User: A loop tryptophan stands out at this site on a globin domain-containing protein from Strongyloidea. What does a minibinder need to fit there?

Target: MALTQECNTEPSSAKNALNFTPHEIRYLKFSWEKASTAVDIGCELVARLLNDNRTRFRALIESHSGDLLGSADFSAEDVKKYRRARIVANGVVMFFNQVISELDDPSSAEHIAHLSQKLGASHFRMKVWFQAENWLCVKKCLLDAIMSALTEKKSNFFACGKTIAMSEKKARDVWYKVIQFVIQNMKKGFLAEALSVDSSSTSSIGSE

Starting binder: MREEYEAIFESFSDEQLLEVWEAIVEGKKNGEITDEERANRVLNRIARIFDRRGIKREDYPFAPPEQ

A model of the two together, with the target as the first chain:
């Protein structure tokens, strides 16, 4: 009688986090290349974060750079004028370049989770993100920036017919799964790092 | 070991410590933290830092369990 719970613990829920069909993987690769070449997608994300009054992202950028950003709305071009903001923008692009490039590997979910957890741990050490609202805002802003770039008429109206389909809803769902997986694992890494400061049960210095 | 541990949290501002506190409390509620005993020890250490800084218990969103 206690066995039914073990049968339910294993399977599918944990494994389905990045379980994409081959078509979905091709779409993600194509759409990331399209979005990241049609616009400066990192700067688009950062501009959206700077313009969102619910986050303290402006204060974080100002405290690390010494630049006073003011209160005006930012475009992606404005972001390029600020060194710290560009560094953040480039880091996001490089991270997702790696994530998307690995999706062909059957073990990619495990490695992407590890990379995301390390990124979250570094955020704890840098003292740069702490509130659930910031995770939600980053998730929304990144998804919106990608989806906006994919609907850019100039670059890609006809390519939609090739990959898909694309109802915007389906494209949004597929991208949401990738972004949510990254963000969930960043949160796990942040919490694990915050708790690792309590080493009372393990002695050691070996952790470096 | 204990000194290294306290030095990390002592370098955080009041607002940063509160945000870490809230993240740990939420992680416990959502089942994202499995080692609840360790989480409680970390929360108690943060609470001691709040006490030393004069931050009163009613000024943060979760009161620790009664003693």
């Amino acid at each position: 009688m206690a066995l039914t719970q073990e049968c339910n613990t294993e399977p599918s829920s944990a494994k389905n986090a990045l379980n994409f069909t081959p078509h979905e993987i091709r779409y993600l690769k194509f759409s990331w290349e399209k979005a990241s070449t049609a616009v400066d997608i990192g700067c688009e994300l950062v501009a959206r974060l700077l313009n969102d009054n619910r986050t303290r992202f402006r204060a974080l950028i100002e405290s690390h750079s010494g630049d006073l950003l003011g209160s005006a709305d930012f475009s992606a071009e404005d972001v390029k004028k600020y060194r710290r903001a560009r560094i953040v923008a480039n880091g996001v692009v490089m991270f997702f370049n790696q994530v998307i490039s690995e999706l062909d590997d059957p073990s990619s979910a495990e490695h992407i989770a590890h990379l995301s957890q390390k990124l979250g741990a570094s955020h704890f050490r840098m003292k740069v993100w702490f509130q659930a609202e910031n995770w939600l805002c980053v998730k929304k802003c990144l998804l919106d920036a990608i989806m906006s770039a994919l609907t850019e008429k100039k670059s890609n109206f006809f390519a939609c017919g090739k990959t898909i389909a694309m109802s915007e809803k389906k494209a949004r769902d597929v991208w949401y799964k990738v972004i949510q997986f990254v963000i969930q694992n960043m949160k796990k890494g942040f919490l694990a790092e915050a708790l690792s400061v309590d080493s009372s049960s393990t002695s050691s210095i070996g952790s470096e | 070991m204990r000194e290294e541990y306290e030095a990390i949290f002592e370098s955080f501002s009041d607002e940063q410590l509160l945000e870490v506190w809230e993240a740990i409390v939420e992680g416990k509620k959502n089942g994202e933290i499995t080692d609840e005993e360790r989480a409680n020890r970390v929360l108690n250490r943060i609470a001691r830092i709040f006490d030393r800084r004069g931050i009163k218990r009613e000024d943060y969103p979760f009161a620790p369990p009664e003693q």

Advisor: All structures and binding effects described here are computed predictions, not laboratory measurements. Replacements are always in the binder, and residues numbered above 100 belong to the target.

User: What does Glu19Asn/Asn40Asp/Phe62Gly do in the first round?

Advisor: Glu19, in helix 2, lies against Phe130 and hydrogen-bonds to Gln131; the other two make no lasting contact. The modelled interaction gets much stronger, making this the current lead. The binder shifts: Asn19 meets Trp129 and keeps the Gln131 bond, while binder Ala23 reaches Phe190. This round alone cannot apportion credit.

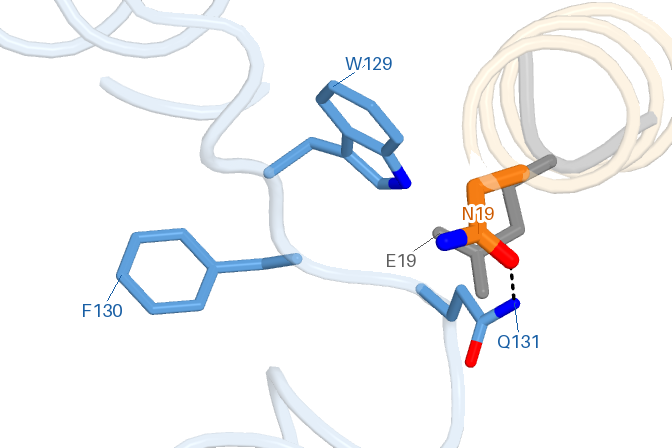
Glu19Asn near Trp129, Phe130 and Gln131, with the old side chain gray, the new one orange and target residues blue. Dashes in these pictures mark polar contacts in a single prediction; the description keeps to bonds found in a majority of the models.

User: And going back with Asn19Glu?

Advisor: Asn19 touches Trp129 and Gln131. Reverting it greatly weakens the modelled interaction. Glu19 touches only Gln131, and binder Ala23 loses Phe190. The shorter, neutral amide probably lets helix 2 sit closer.

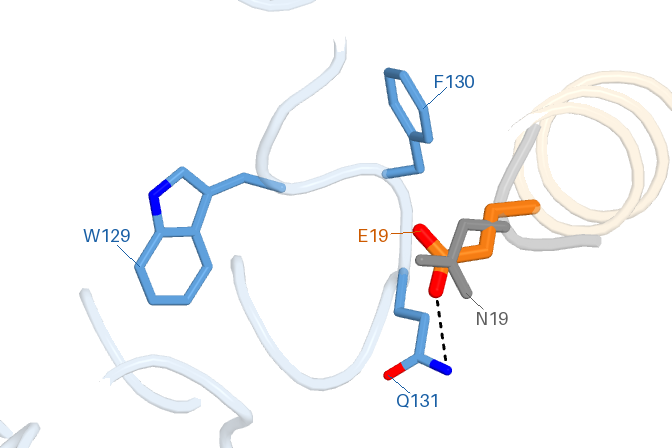
Asn19Glu beside Trp129, Phe130 and Gln131.

User: What about Glu26Gln/Arg38Tyr/Arg41Met?

Advisor: Glu26, in helix 2, grazes Ala132. In helix 3, Arg38 rests on Leu195 and Asp198, and Arg41 forms a salt bridge with Asp198. The predicted interaction is far weaker. The binder moves, Gln26 and Tyr38 find no stable partner, Met41 only skims Asp198, and binder Ala39 loses Leu195. Removing positive charge near Asp198 may contribute.

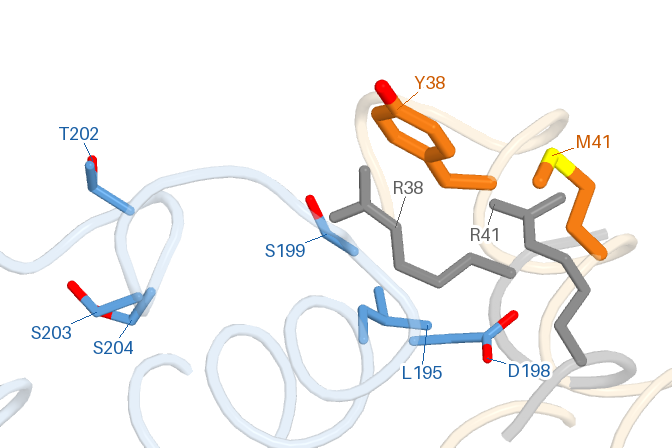
Arg38Tyr and Arg41Met near Leu195 and Asp198.

User: How does Glu15Lys/Val20Tyr/Arg38Tyr fare?

Advisor: In helix 2, Glu15 has no regular partner and Val20 touches Phe124; Arg38 lies across Leu195 and Asp198. The modelled interaction weakens sharply. The binder cannot be placed reliably, so contacts cannot show which replacement is responsible.

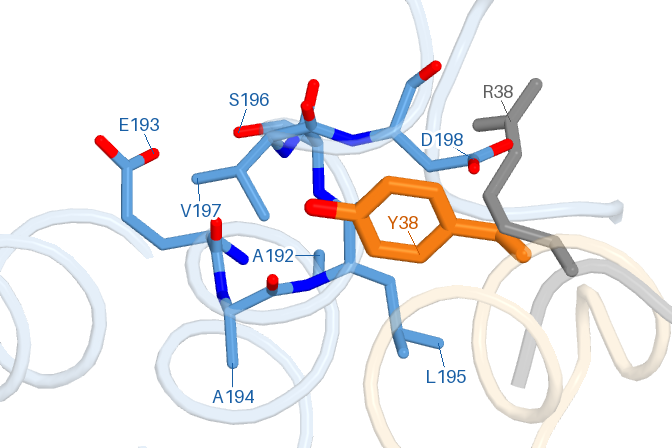
Arg38Tyr near Leu195 and Asp198, with the variant overlaid on the earlier design's pose.

User: What happens with Ile8Tyr?

Advisor: Ile8, in helix 1, sits against Phe124 and Val197. The modelled interaction gets weaker. Tyrosine keeps both partners, but a backbone hydrogen bond between binder Ser11 and Lys127 disappears, perhaps because the ring nudges the helix.

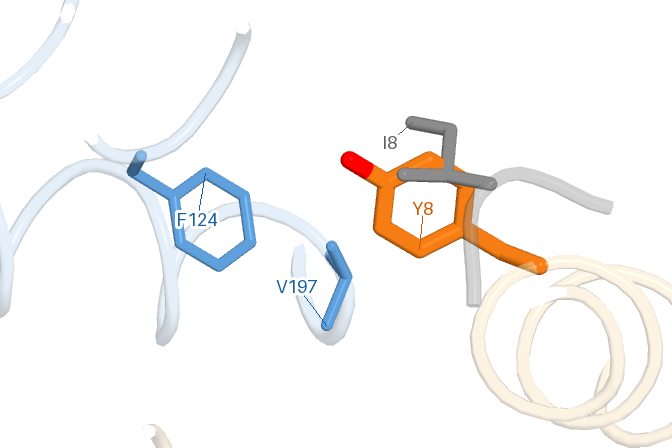
Ile8Tyr with Phe124 and Val197.

User: And Ala23Phe?

Advisor: Ala23, in helix 2, touches Phe190. The result is a much weaker predicted interaction. Phe23 reaches Ala132, Trp135, Lys187 and Phe190, and binder Gln16 gains a hydrogen bond to the Lys127 backbone. The binder also shifts, suggesting that the ring wins contacts at the expense of overall fit.

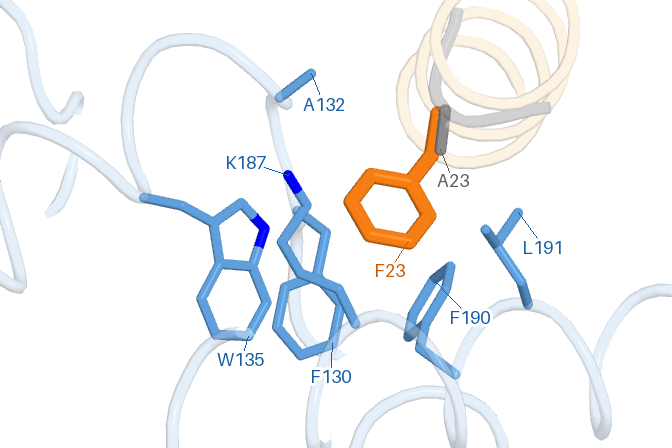
Ala23Phe among Ala132, Trp135, Lys187 and Phe190.

User: What comes of Phe12Leu/Glu22His/Arg41Met?

Advisor: Loop residue Phe12 contacts Phe124, Lys127 and Trp129; Glu22, in helix 2, hydrogen-bonds to Gln131; Arg41 pairs with Asp198. The modelled interaction becomes far weaker. No dependable arrangement emerges, leaving the individual effects unresolved.

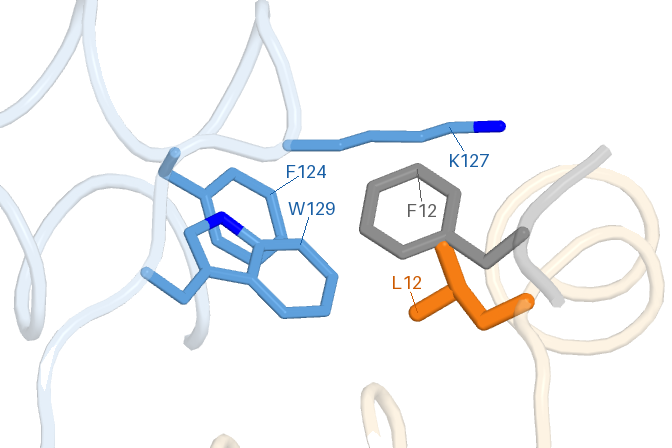
Phe12Leu near Phe124, Lys127 and Trp129.

User: What about Gln16Glu/Arg38Lys/Arg41Glu?

Advisor: Gln16, in helix 2, lies against Lys127 and Trp129, while the arginines cover Leu195 and Asp198. In the prediction, the interaction weakens greatly. Glu16 and Lys38 form salt bridges with Lys127 and Asp198 respectively, but Glu41 disengages, binder Ser11 loses its Lys127 bonds, and binder Ala23 leaves Phe190. Repulsion between Glu41 and Asp198 is one possible cause.

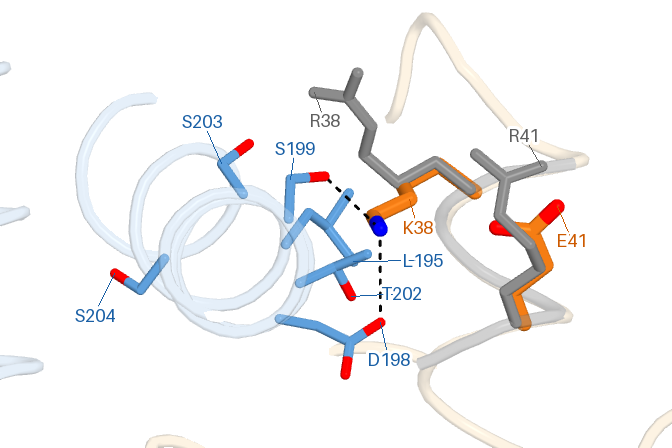
Arg38Lys and Arg41Glu beside Leu195 and Asp198.

User: How does Ala23Val do?

Advisor: Alanine offers Phe190 just a methyl group. With valine, the modelled interaction is much weaker. Val23 touches Phe130, Phe190 and Leu191, but since both larger residues fare poorly, close approach here probably needs a small one.

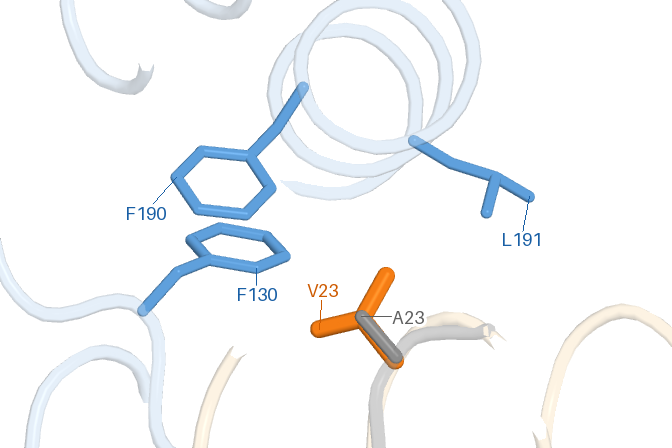
Ala23Val with Phe130, Phe190 and Leu191, the old binder overlaid on the new pose.

User: And Phe9Gly?

Advisor: Phe9, in helix 1, presses against Phe124 and Val197. The predicted interaction gets far weaker, with no trustworthy placement. Glycine removes a hydrophobic ring and tends to loosen helices; either could matter.

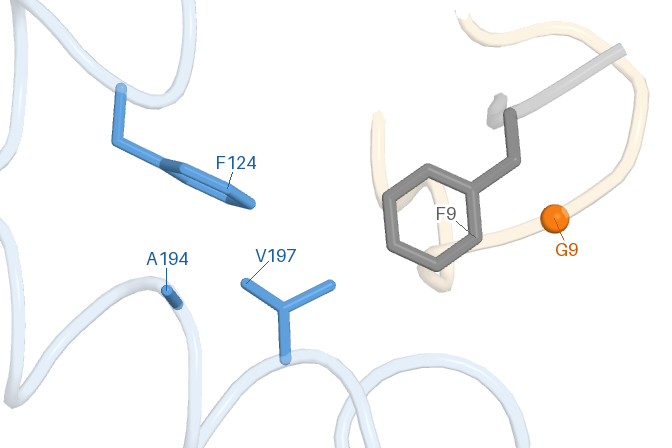
Phe9Gly near Phe124, Ala194 and Val197.

User: What does Arg38Tyr do alone?

Advisor: Arg38 spans Leu195 and Asp198. This replacement suffices to weaken the modelled interaction severely, leaving the binder's position uncertain. Arginine's flexible stem and positive tip likely suit that nonpolar and acidic pair better than a rigid ring.

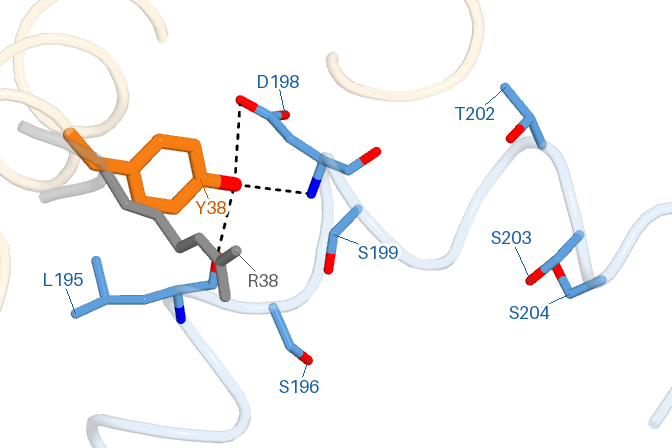
Arg38Tyr beside Leu195 and Asp198.

User: What about Tyr5Ala/Asn19Glu/Arg53Leu?

Advisor: Tyr5, in helix 1, touches Val197; Asn19 meets Trp129 and Gln131; Arg53, in helix 3, has no stable contact. The modelled interaction comes out weaker. Ala5 still touches Val197 and Leu53 stays free. Glu19 touches Trp129 and forms a salt bridge with target Arg56, but binder Ala23 again loses Phe190, which points toward Glu19.

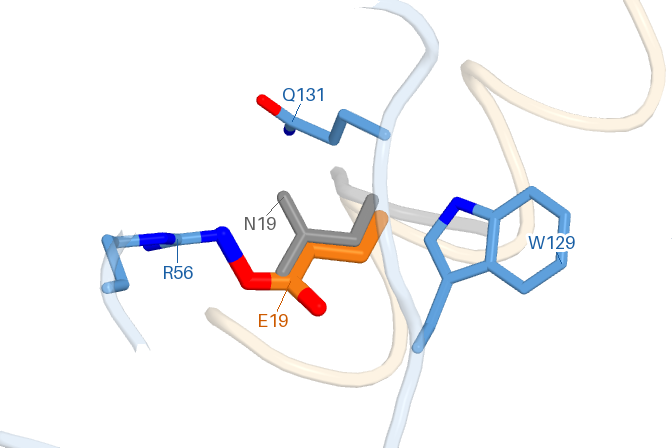
Asn19Glu with target Arg56, Trp129 and Gln131.

User: And Glu15Gln?

Advisor: Glu15 makes no lasting target contact. The modelled interaction gets stronger, and this becomes the current lead. Gln15 only brushes target Arg56 and Gln131, while binder Asn19 loses its Gln131 hydrogen bond, so the contacts do not explain the gain.

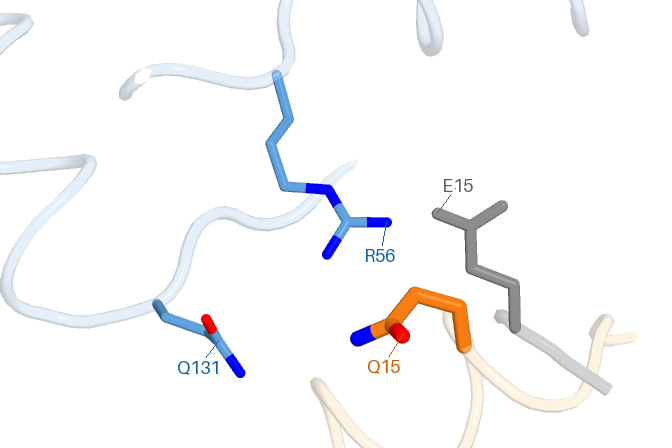
Glu15Gln near target Arg56 and Gln131.

User: How does Ala39Asn fare?

Advisor: Ala39, in helix 3, nestles against Leu195. A much weaker predicted interaction follows. Asn39 hardly reaches Leu195, and binder Ile33 loses it. A larger, polar side chain probably disrupts this hydrophobic cluster.

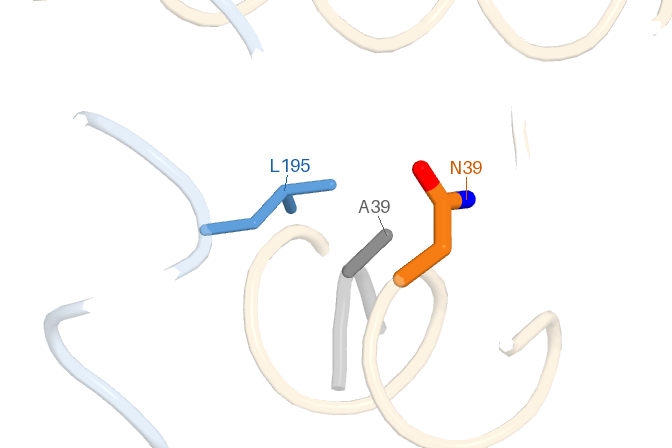
Ala39Asn beside Leu195.

User: What happens with Glu32Met?

Advisor: Glu32, in a loop, just grazes Leu191. The modelled interaction strengthens, so Met32 joins the current lead. It lies against Lys187, Lys188 and Leu191, where its flexible, nonpolar chain plausibly suits the leucine and the lysines' hydrocarbon stems.

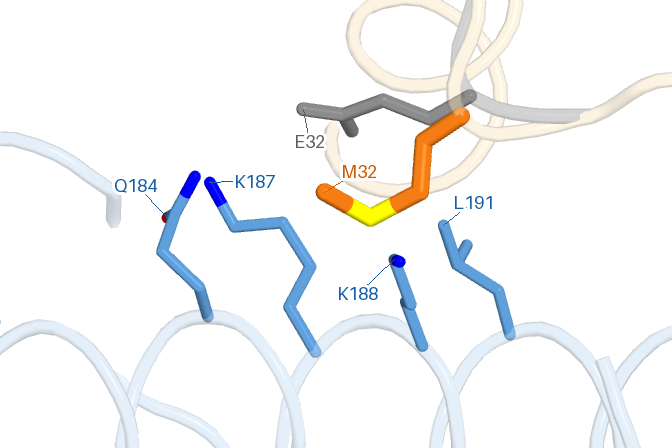
Glu32Met among Gln184, Lys187, Lys188 and Leu191.

User: What about Ile8Val/Gln15Glu/Ala47Ile?

Advisor: Ile8 touches Phe124 and Val197, Gln15 skims Gln131, and Ala47, in helix 3, has no regular partner. The predicted interaction is weaker. Val8 keeps both contacts, Glu15 forms a salt bridge with target Arg56, and Ile47 stays free. Binder Arg38 and Arg45 gain hydrogen bonds to the target backbone. These contacts do not explain the decline, though undoing Glu15Gln may contribute.

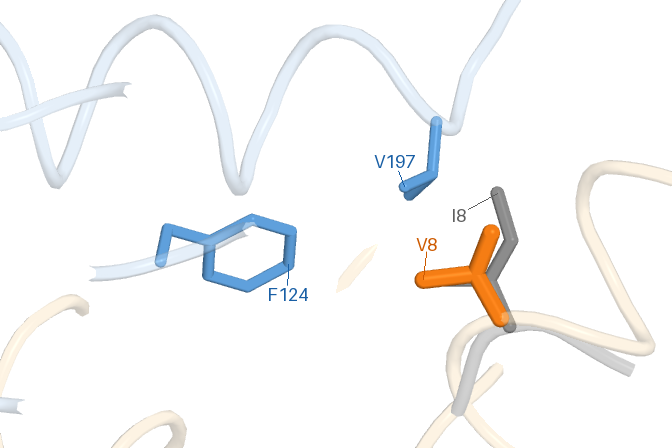
Ile8Val with Phe124 and Val197.

User: And Tyr5Ala alone?

Advisor: In the current lead, Tyr5 only brushes Val197. The modelled interaction is essentially unchanged, and tyrosine stays. Alanine rests against Val197, so the ring seems dispensable.

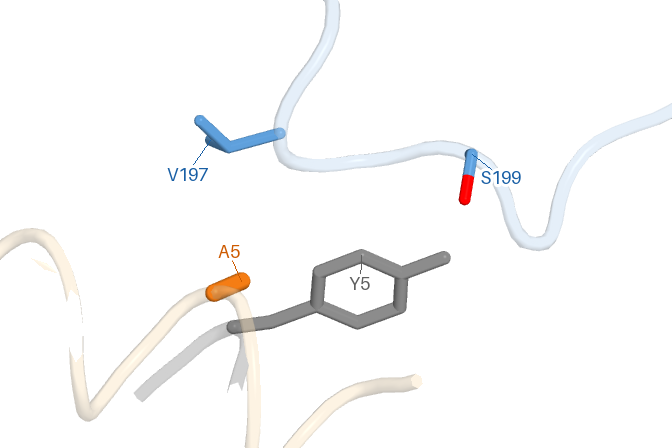
Tyr5Ala near Val197 and Ser199.

User: Which design is best overall?

Advisor: The one carrying Glu15Gln/Glu19Asn/Glu32Met/Asn40Asp/Phe62Gly, whose modelled interaction is much stronger than the starting binder's, with a confidently predicted interface. Asn40Asp and Phe62Gly never appear alone, so their contributions are unknown.

Final binder: MREEYEAIFESFSDQQLLNVWEAIVEGKKNGMITDEERADRVLNRIARIFDRRGIKREDYPGAPPEQ

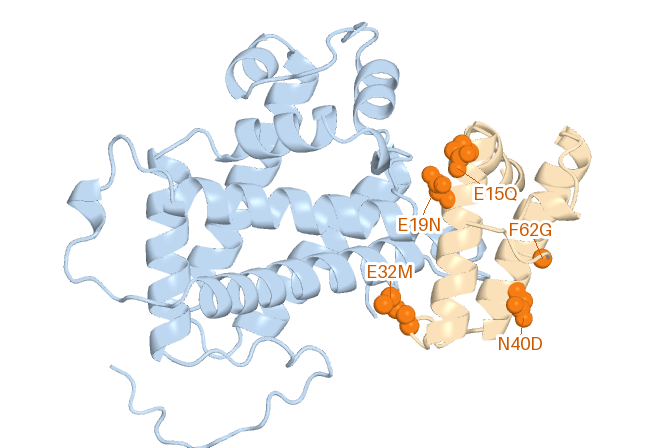
The final complex, with the target pale blue, the binder pale orange and side chains that differ from the start as orange spheres.

User: So what does this target want from a binder?

Advisor: The predictions favor close hydrophobic packing with polar contacts around it. Binder Ile8 and Phe9 cover Phe124 and Val197, with binder Phe12 and Val20 also on Phe124. Binder Ile24, Ile33, Ala39 and Val42 surround Leu195, and a methionine at 32 extends the packing across Leu191 and the nearby lysines.

Facing Phe190, binder position 23 does best small. Near the Trp129 loop, neutral amides at binder positions 15 and 19 are preferred to glutamate, while binder Ser11 and Gln16 hydrogen-bond to Lys127. Binder arginines 38, 41 and 45 meet Asp198, though only Arg38 is supported by a single replacement.

The predictions disfavor, in the binder, tyrosine at 8 or 38, glycine at 9, bulk at 23 and asparagine at 39. Extra contacts or salt bridges are no guarantee of a stronger modelled interaction, especially when they disturb the existing fit.